Q: How does the starting design sit on its target, a TlpA family protein disulfide reductase from Halobacteria?

Target: MEPLDVETIDASGSSDGTVTVPQRGQVTVLELFATWCSVCESMMSELTTAHERLGDEVQFVSVTNEPLGETVTRADVSAWWTDHEGAWTLGADTGLTLTQRLDAKGVPYTVVFDADNRITWSHRGRTDASKLETVVERARTE

Starting binder: QRRRRRRRLLKTLKDILEHLLEMLEEARRAREEGPSEAIAKAIRILEKDIKYYRKKIEELEEEA

The predicted pose of the binder on its target:
């Protein structure tokens, strides 16, 4: 997949700006979420566990597809992130470019990219931290 | 190119709307099991988002 620049939000582990997703030379874990989504809330503990175990060598990015400035504010998303103890890059897909590129049909949606920006695994719905760690390690060795 | 981009955007918006409608139904069922501020907030956001996406889709279809 060709990389995209994604808008980022100031919150714990994240700052306002842009991030390149996926980032060549790293395995990437991308999570699409929404603040209304209870399964996405439950995923935060699994993502936190995987993020702590896999370390800084893996790019972790969570991106909301919610329409910022229309139905939800940046402050709403940042508060949600804090409430669920997020600690990595937080972004927004305001123009739906990332959603279109991935053909994402719902949240939560988890995608793993290898260091060559190739999708090696994707899943709609809840995913355990141990499964994430397994697919990330597979992406590292392939 | 403009028609191809419009069709892709419409597809994306319709897919999002379908998902939101499913999630709203699930949230309303969960609300029947007892009061929850988290569920009430989720329903309010879902209803706002559904209204937004219905309007957006309608506008794009009228431009075609």
């Amino acid at each position: 997949m060709e990389p995209l620049d994604v808008e980022t939000i100031d919150a714990s582990g994240s700052s306002d700006g842009t991030v390149t997703v996926p980032q060549r030379g790293q395995v990437t874990v991308l999570e699409l979420f929404a603040t209304w989504c209870s399964v996405c809330e439950s995923m935060m503990s699994e993502l936190t566990t995987a993020h702590e175990r896999l370390g800084d060598e893996v790019q972790f990015v969570s991106v909301t597809n919610e329409p910022l400035g229309e139905t939800v504010t940046r402050a709403d998303v940042s508060a949600w992130w804090t409430d669920h103890e997020g600690a990595w890059t937080l972004g927004a897909d305001t123009g739906l470019t990332l959603t279109q590129r991935l053909d994402a049909k719902g949240v939560p949606y988890t995608v793993v990219f290898d260091a060559d920006n190739r999708i090696t695994w994707s899943h709609r719905g809840r995913t355990d931290a141990s499964k994430l760690e397994t697919v990330v390690e597979r992406a590292r060795t392939e | 190119q403009r028609r191809r981009r419009r069709r892709r955007l419409l597809k994306t918006l319709k897919d999002i709307l379908e998902h939101l409608l499913e999630m709203l139904e699930e949230a309303r069922r969960a609300r029947e099991e007892g009061p929850s501020e988290a569920i009430a907030k989720a329903i309010r956001i879902l209803e706002k988002d559904i209204k937004y996406y219905r309007k957006k889709i309608e506008e794009l279809e009228e431009e075609a």

A: Two helices lie across a site made mostly of loops. Binder H19, L20, M23, A42, I45 and L46 gather around target W36. The first helix also meets target L96, T99 and Q100 and forms salt bridges with D103, K105 and R124, while the second reaches target P67, E70 and T71. All structures and outcomes here are computed, not measured.

Q: True or false: L46->F would boost the binder's predicted affinity.

A: False; it stays about level. Phenylalanine rests against target W36 as leucine does, suggesting room for either, though binder H19 loses its hydrogen bonds. The starting design remains the running best.

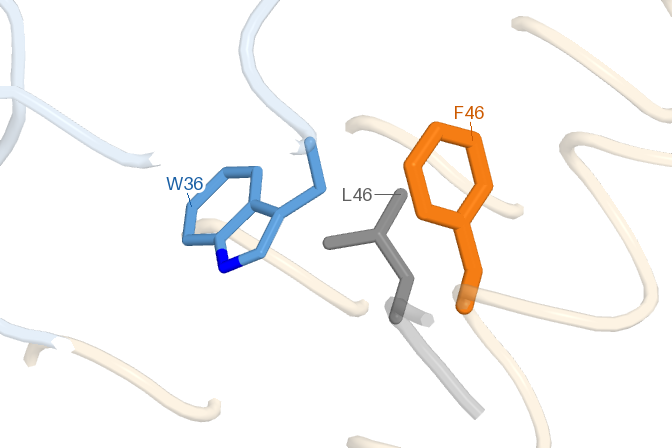
L46->F beside target W36, with the old side chain gray, the new one orange and target residues blue. Throughout, dashed lines are the polar contacts of just the one model drawn; the description keeps to bonds found in a majority of the models.

Q: Should I prioritize H19->I?

A: No, predicted binding falls. Histidine lies against target W36 and G106 and hydrogen-bonds to R124 and the V107 backbone. Isoleucine cannot make those bonds and only grazes the site, perhaps because its branched shape fits poorly. Binder K11 also loses its salt bridge to target D103.

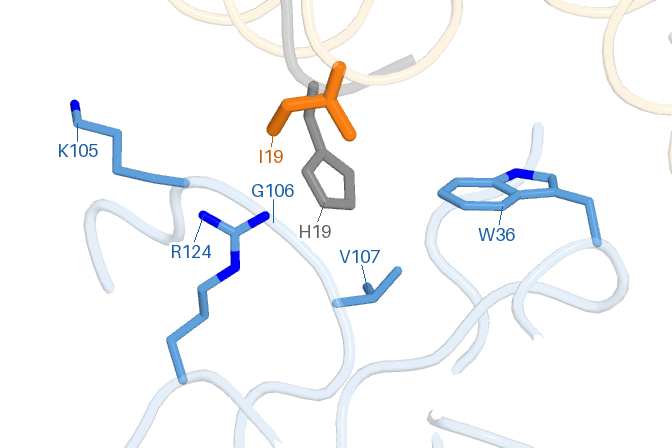
H19->I among target W36, K105, G106, V107 and R124.

Q: Is binding impaired by D49->A?

A: Yes, it is predicted to be impaired. Alanine removes a negative charge near target E66, but gives up aspartate's hydrogen bond and packing with target T71. Binder Y53 also slips off target P67. Here the losses seem to outweigh any relief from repulsion.

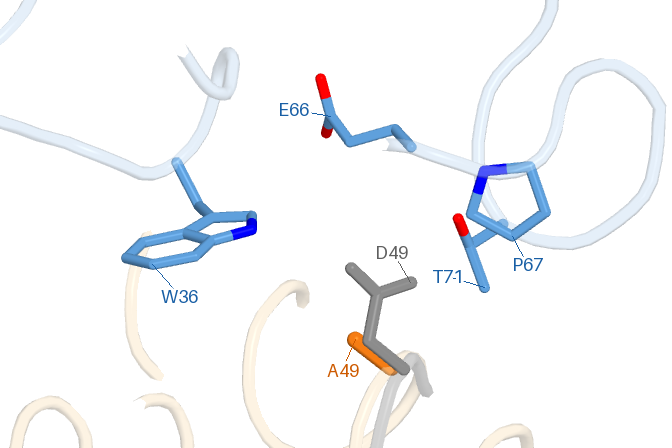
D49->A near target E66, P67 and T71.

Q: How does the R8->K mutant stack up against the running best?

A: Roughly level in predicted binding, so arginine stays. Both side chains are positive and only brush target Q100. Binder E22 loses its salt bridge to target R124 at no evident cost.

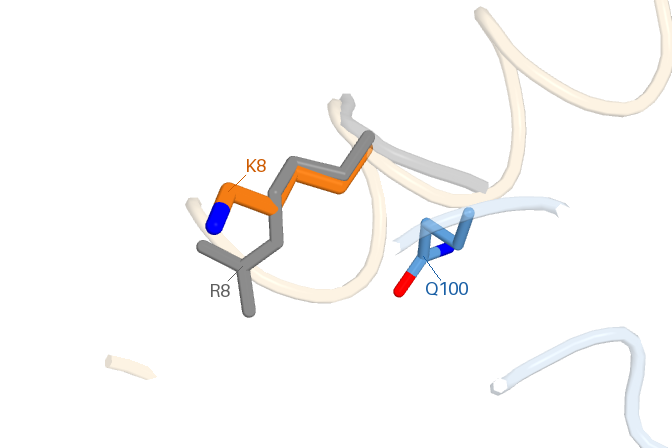
R8->K beside target Q100.

Q: True or false: R8->N + H19->W + M23->F + Y52->R would raise predicted affinity.

A: False; it drops sharply, and no reliable pose emerges. Larger rings at 19 and 23 might crowd target W36, and arginine replaces the ring lying on target P67, but no single change can be blamed.

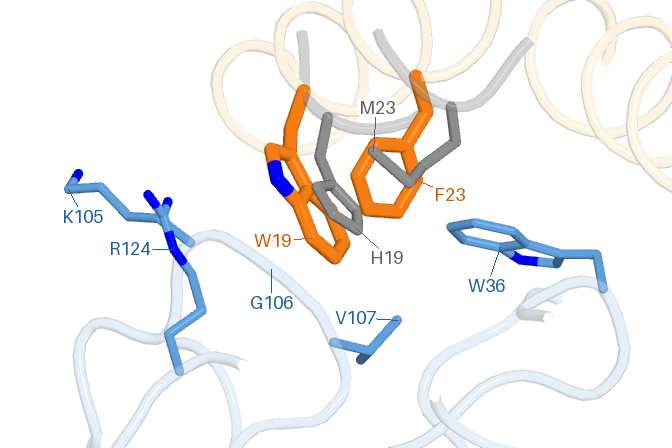
H19->W and M23->F near target W36, K105, G106, V107 and R124.

Q: Is H19->F worth prioritizing?

A: Yes, predicted binding rises, and this becomes the running best. Phenylalanine gives up histidine's hydrogen bonds but packs against target W36, K105, G106 and V107. Since isoleucine does worse, the patch seems to reward a flat ring more than hydrophobicity alone.

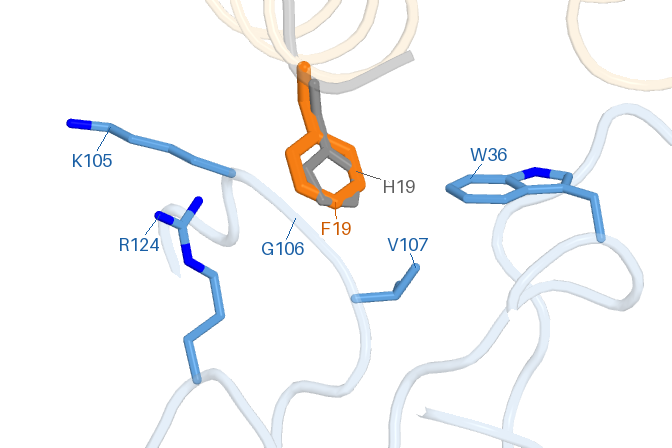
H19->F among target W36, K105, G106, V107 and R124.

Q: Does F19->L + M23->K + L46->I + K48->A impair binding?

A: Yes, severely in the prediction, which finds no convincing pose. Three of the binder residues around target W36 change together, including the ring at 19, as does the lysine resting on target T71. Their effects cannot be separated.

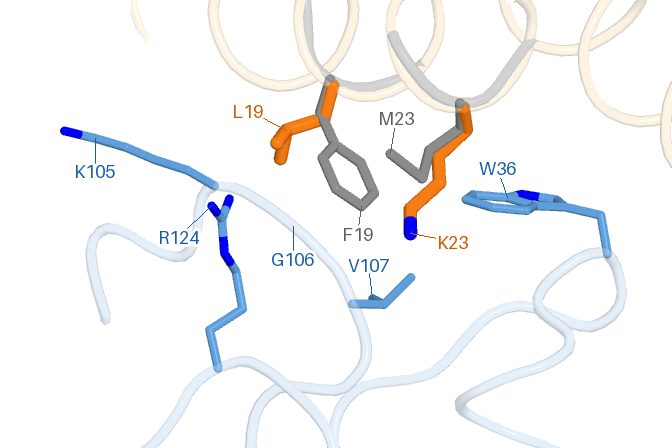
F19->L and M23->K, laid onto the earlier pose, near target W36, K105 and V107.

Q: How does L9->P + K11->M + F19->Y + Y53->F compare with the running best?

A: Far behind in predicted binding, with no dependable pose. Proline tends to break helices, methionine cannot keep the salt bridge to target D103, and phenylalanine lacks the hydroxyl for Y53's hydrogen bond to the target N65 backbone. Tyrosine at 19 cannot be judged in that company.

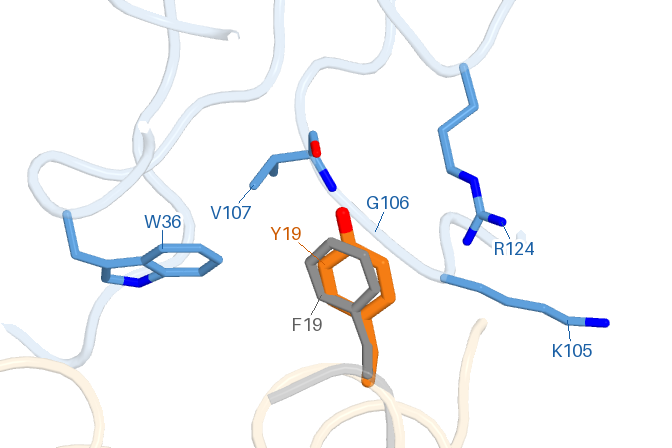
F19->Y, laid onto the earlier pose, near target W36, K105 and V107.

Q: True or false: L20->F + L46->M would improve predicted affinity.

A: False; it goes far down. Both new side chains still lie against target W36, but binder D49 and Y53 lose their packing on target T71 and P67. Extra bulk may push the second helix out of place, though neither change is isolated.

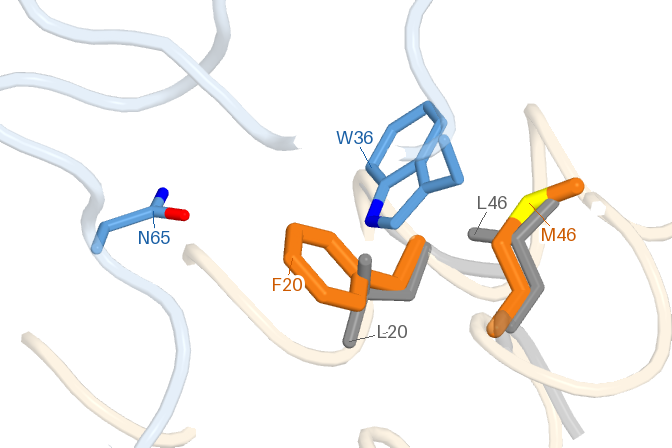
L20->F and L46->M near target W36 and N65.

Q: Should I prioritize R8->K now that F19 is in place?

A: No particular reason; predicted binding is about unchanged. Arginine skims target Q100, while the lysine's backbone hydrogen-bonds to it. That bond needs no particular side chain, and R8 stays.

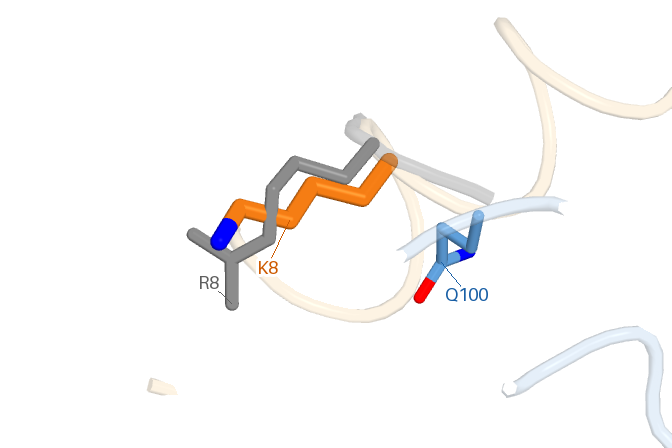
R8->K next to target Q100.

Q: Is binding impaired by Y52->R?

A: Yes, the predicted loss is large, and the pose becomes uncertain. Tyrosine covers target P67, E70 and T71. Arginine could in principle pair with E70, so the result suggests this loop wants a ring's broad surface more than an opposite charge.

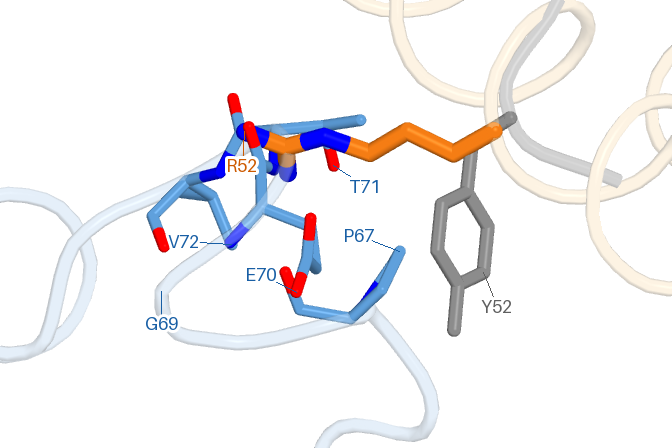
Y52->R, laid onto the earlier pose, near target P67, E70 and T71.

Q: Where does L9->N + L46->S + K48->I + Y53->H stand against the running best?

A: Far behind in the prediction, without a trustworthy pose. Serine offers target W36 much less nonpolar surface than leucine, and the binder residues touching target T71, N65 and P67 change too. Any of these could contribute.

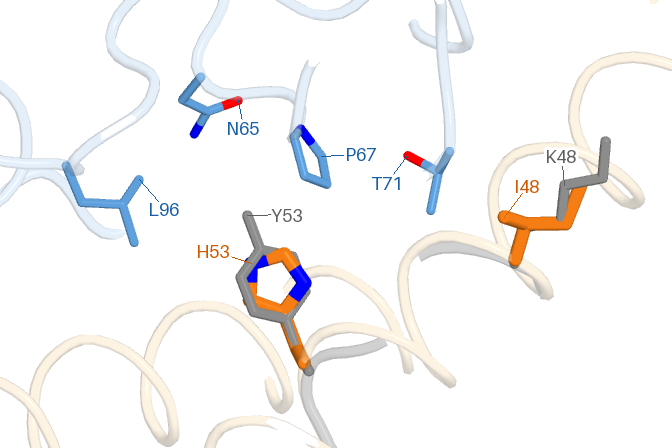
Y53->H and K48->I, laid onto the earlier pose, near target N65, P67 and T71.

Q: True or false: I16->V + L20->D would boost predicted affinity.

A: True, it goes up, and this is the new running best. Surprisingly, both positions touch less: valine only grazes target L96, and aspartate W36, where the old residues pack. Meanwhile binder T12 settles on target L96 and T99, and binder D15 forms a salt bridge with target K105. Smaller side chains may let the helix seat better, but neither change earns the credit alone.

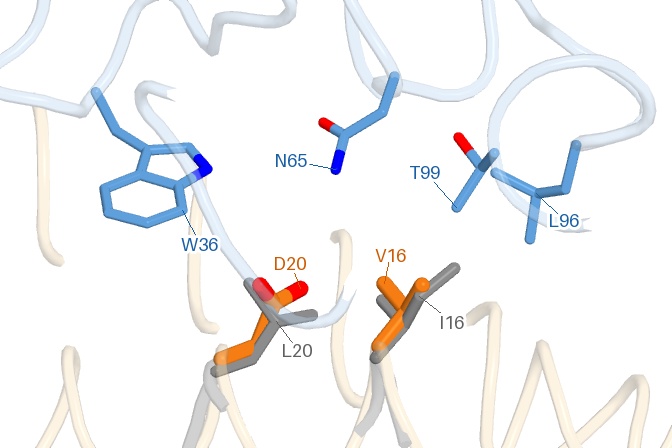
I16->V and L20->D near target W36, N65, L96 and T99.

Q: Does M23->Q deserve priority?

A: Not especially; predicted binding holds steady, so methionine stays. Glutamine is similar in length and also leans on target W36, which suggests this position tolerates a polar tip.

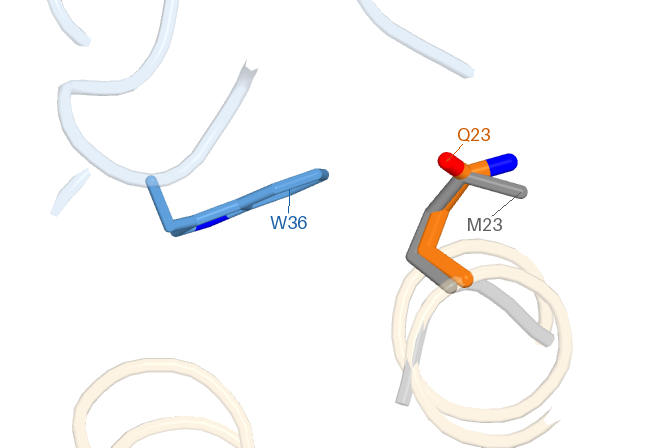
M23->Q beside target W36.

Q: Is binding hurt by V16->S?

A: Yes, it is predicted to weaken. Valine lightly touches target N65, L96 and T99, whereas serine brushes only L96, and binder Y53 loses its hydrogen bond to the target N65 backbone. Serine may be too small or too polar for this space.

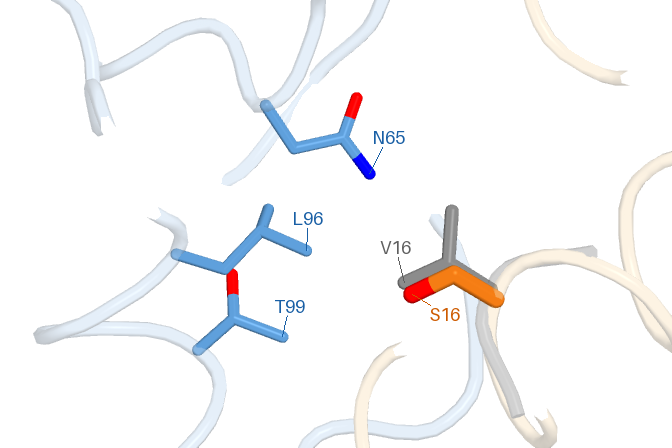
V16->S near target N65, L96 and T99.

Q: How does T12->S + L46->I + Y52->F + Y53->F stack up against the running best?

A: Behind it in predicted binding. Lacking threonine's methyl, serine keeps target Q100 but loses L96 and T99. The phenylalanines both stay on target P67, but 52 loses T71 and 53 loses the N65 hydrogen bond. Isoleucine still meets target W36. Several small losses probably add up.

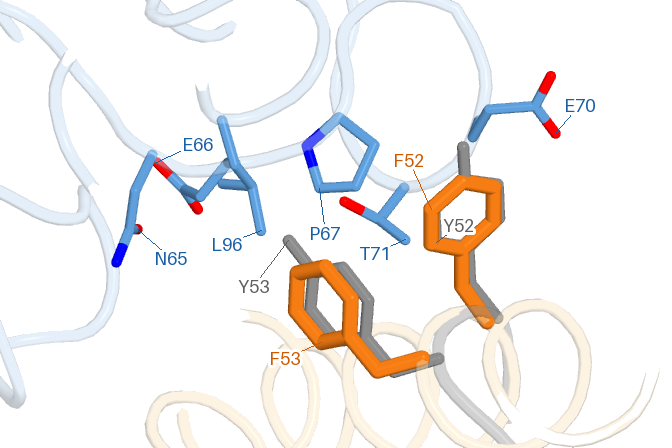
Y52->F and Y53->F near target N65, P67, E70 and T71.

Q: True or false: K11->N + T12->Q + L46->R + Y52->L would increase predicted affinity.

A: False; it plunges, leaving no credible pose. The mutant removes the charge paired with target D103, lengthens the residue against target L96, puts a charge beside target W36 and takes the ring off target P67. The cause could be any or all of these.

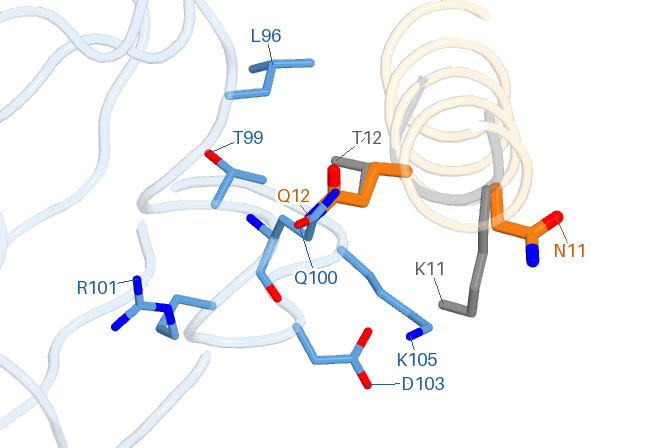
T12->Q and K11->N, laid onto the earlier pose, near target L96, Q100, D103 and K105.

Q: Should I prioritize L13->G + M23->L + K48->D + Y52->H?

A: No, predicted binding falls steeply, and the binder's placement is unclear. Glycine removes a side chain resting on target L96 and may loosen the helix. Aspartate brings negative charge toward the acidic loop around target T71, where histidine also offers a smaller ring. None is isolated.

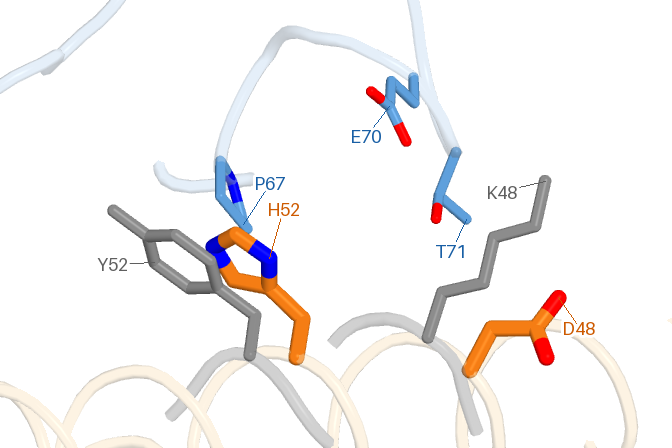
Y52->H and K48->D near target P67, E70 and T71.

Q: Is binding impaired by M23->Q + A38->K + I43->V + D49->A?

A: Not at all; it is predicted to be enhanced, making this the running best. Lysine at 38 forms a salt bridge with target E41, where alanine has no lasting contact. Glutamine stays on target W36, position 43 remains off the interface, and binder I45 gains target V72. Alanine at 49 again trades the hydrogen bond to target T71 for less negative charge near E66. Since M23->Q alone is neutral and D49->A hurts the starting design, the new bridge is a plausible but unproven explanation.

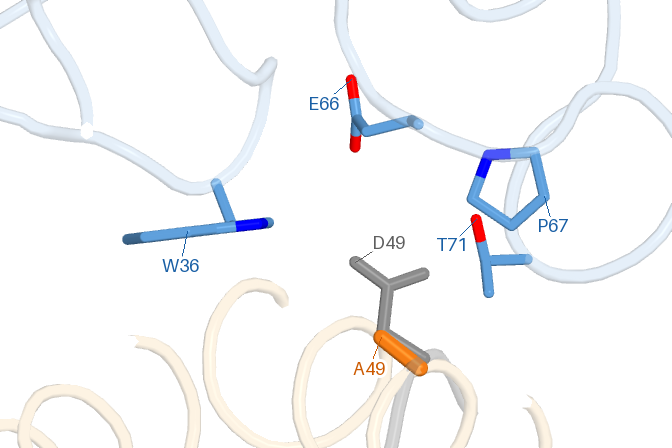
D49->A near target W36, E66, P67 and T71.

Q: Which design is best overall?

A: That last mutant, which carries I16->V + H19->F + L20->D + M23->Q + A38->K + I43->V + D49->A. Its predicted binding is far better than the starting design's, and its modelled interface is confident.

Final binder: QRRRRRRRLLKTLKDVLEFDLEQLEEARRAREEGPSEKIAKAVRILEKAIKYYRKKIEELEEEA

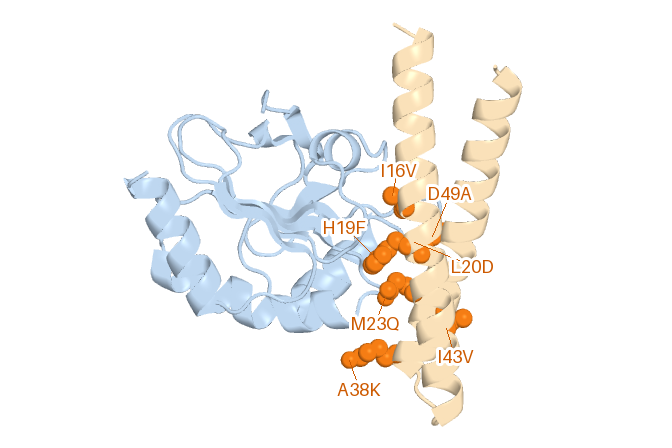
The final complex, with the target pale blue, the binder pale orange and side chains that differ from the start as orange spheres.

Q: What does this target want from a binder?

A: The predictions favor a snug surround for target W36: phenylalanine at binder 19, nonpolar residues at 42, 45 and 46, and methionine or glutamine at 23. They favor tyrosine at 52 over target P67 and E70. The best design also keeps Y53 for the target N65 backbone, and T12 and L13 against target L96. Modest side chains at 16 and 20 do well as a pair, and lysines at 11 and 38 complement target D103 and E41, though neither bridge is tested alone.

The predictions argue against isoleucine at 19, serine at 16, arginine at 52, and phenylalanine at 20 together with methionine at 46. They also discourage removing D49 by itself, at least from the starting design, and replacing several of the residues that carry the interface at once.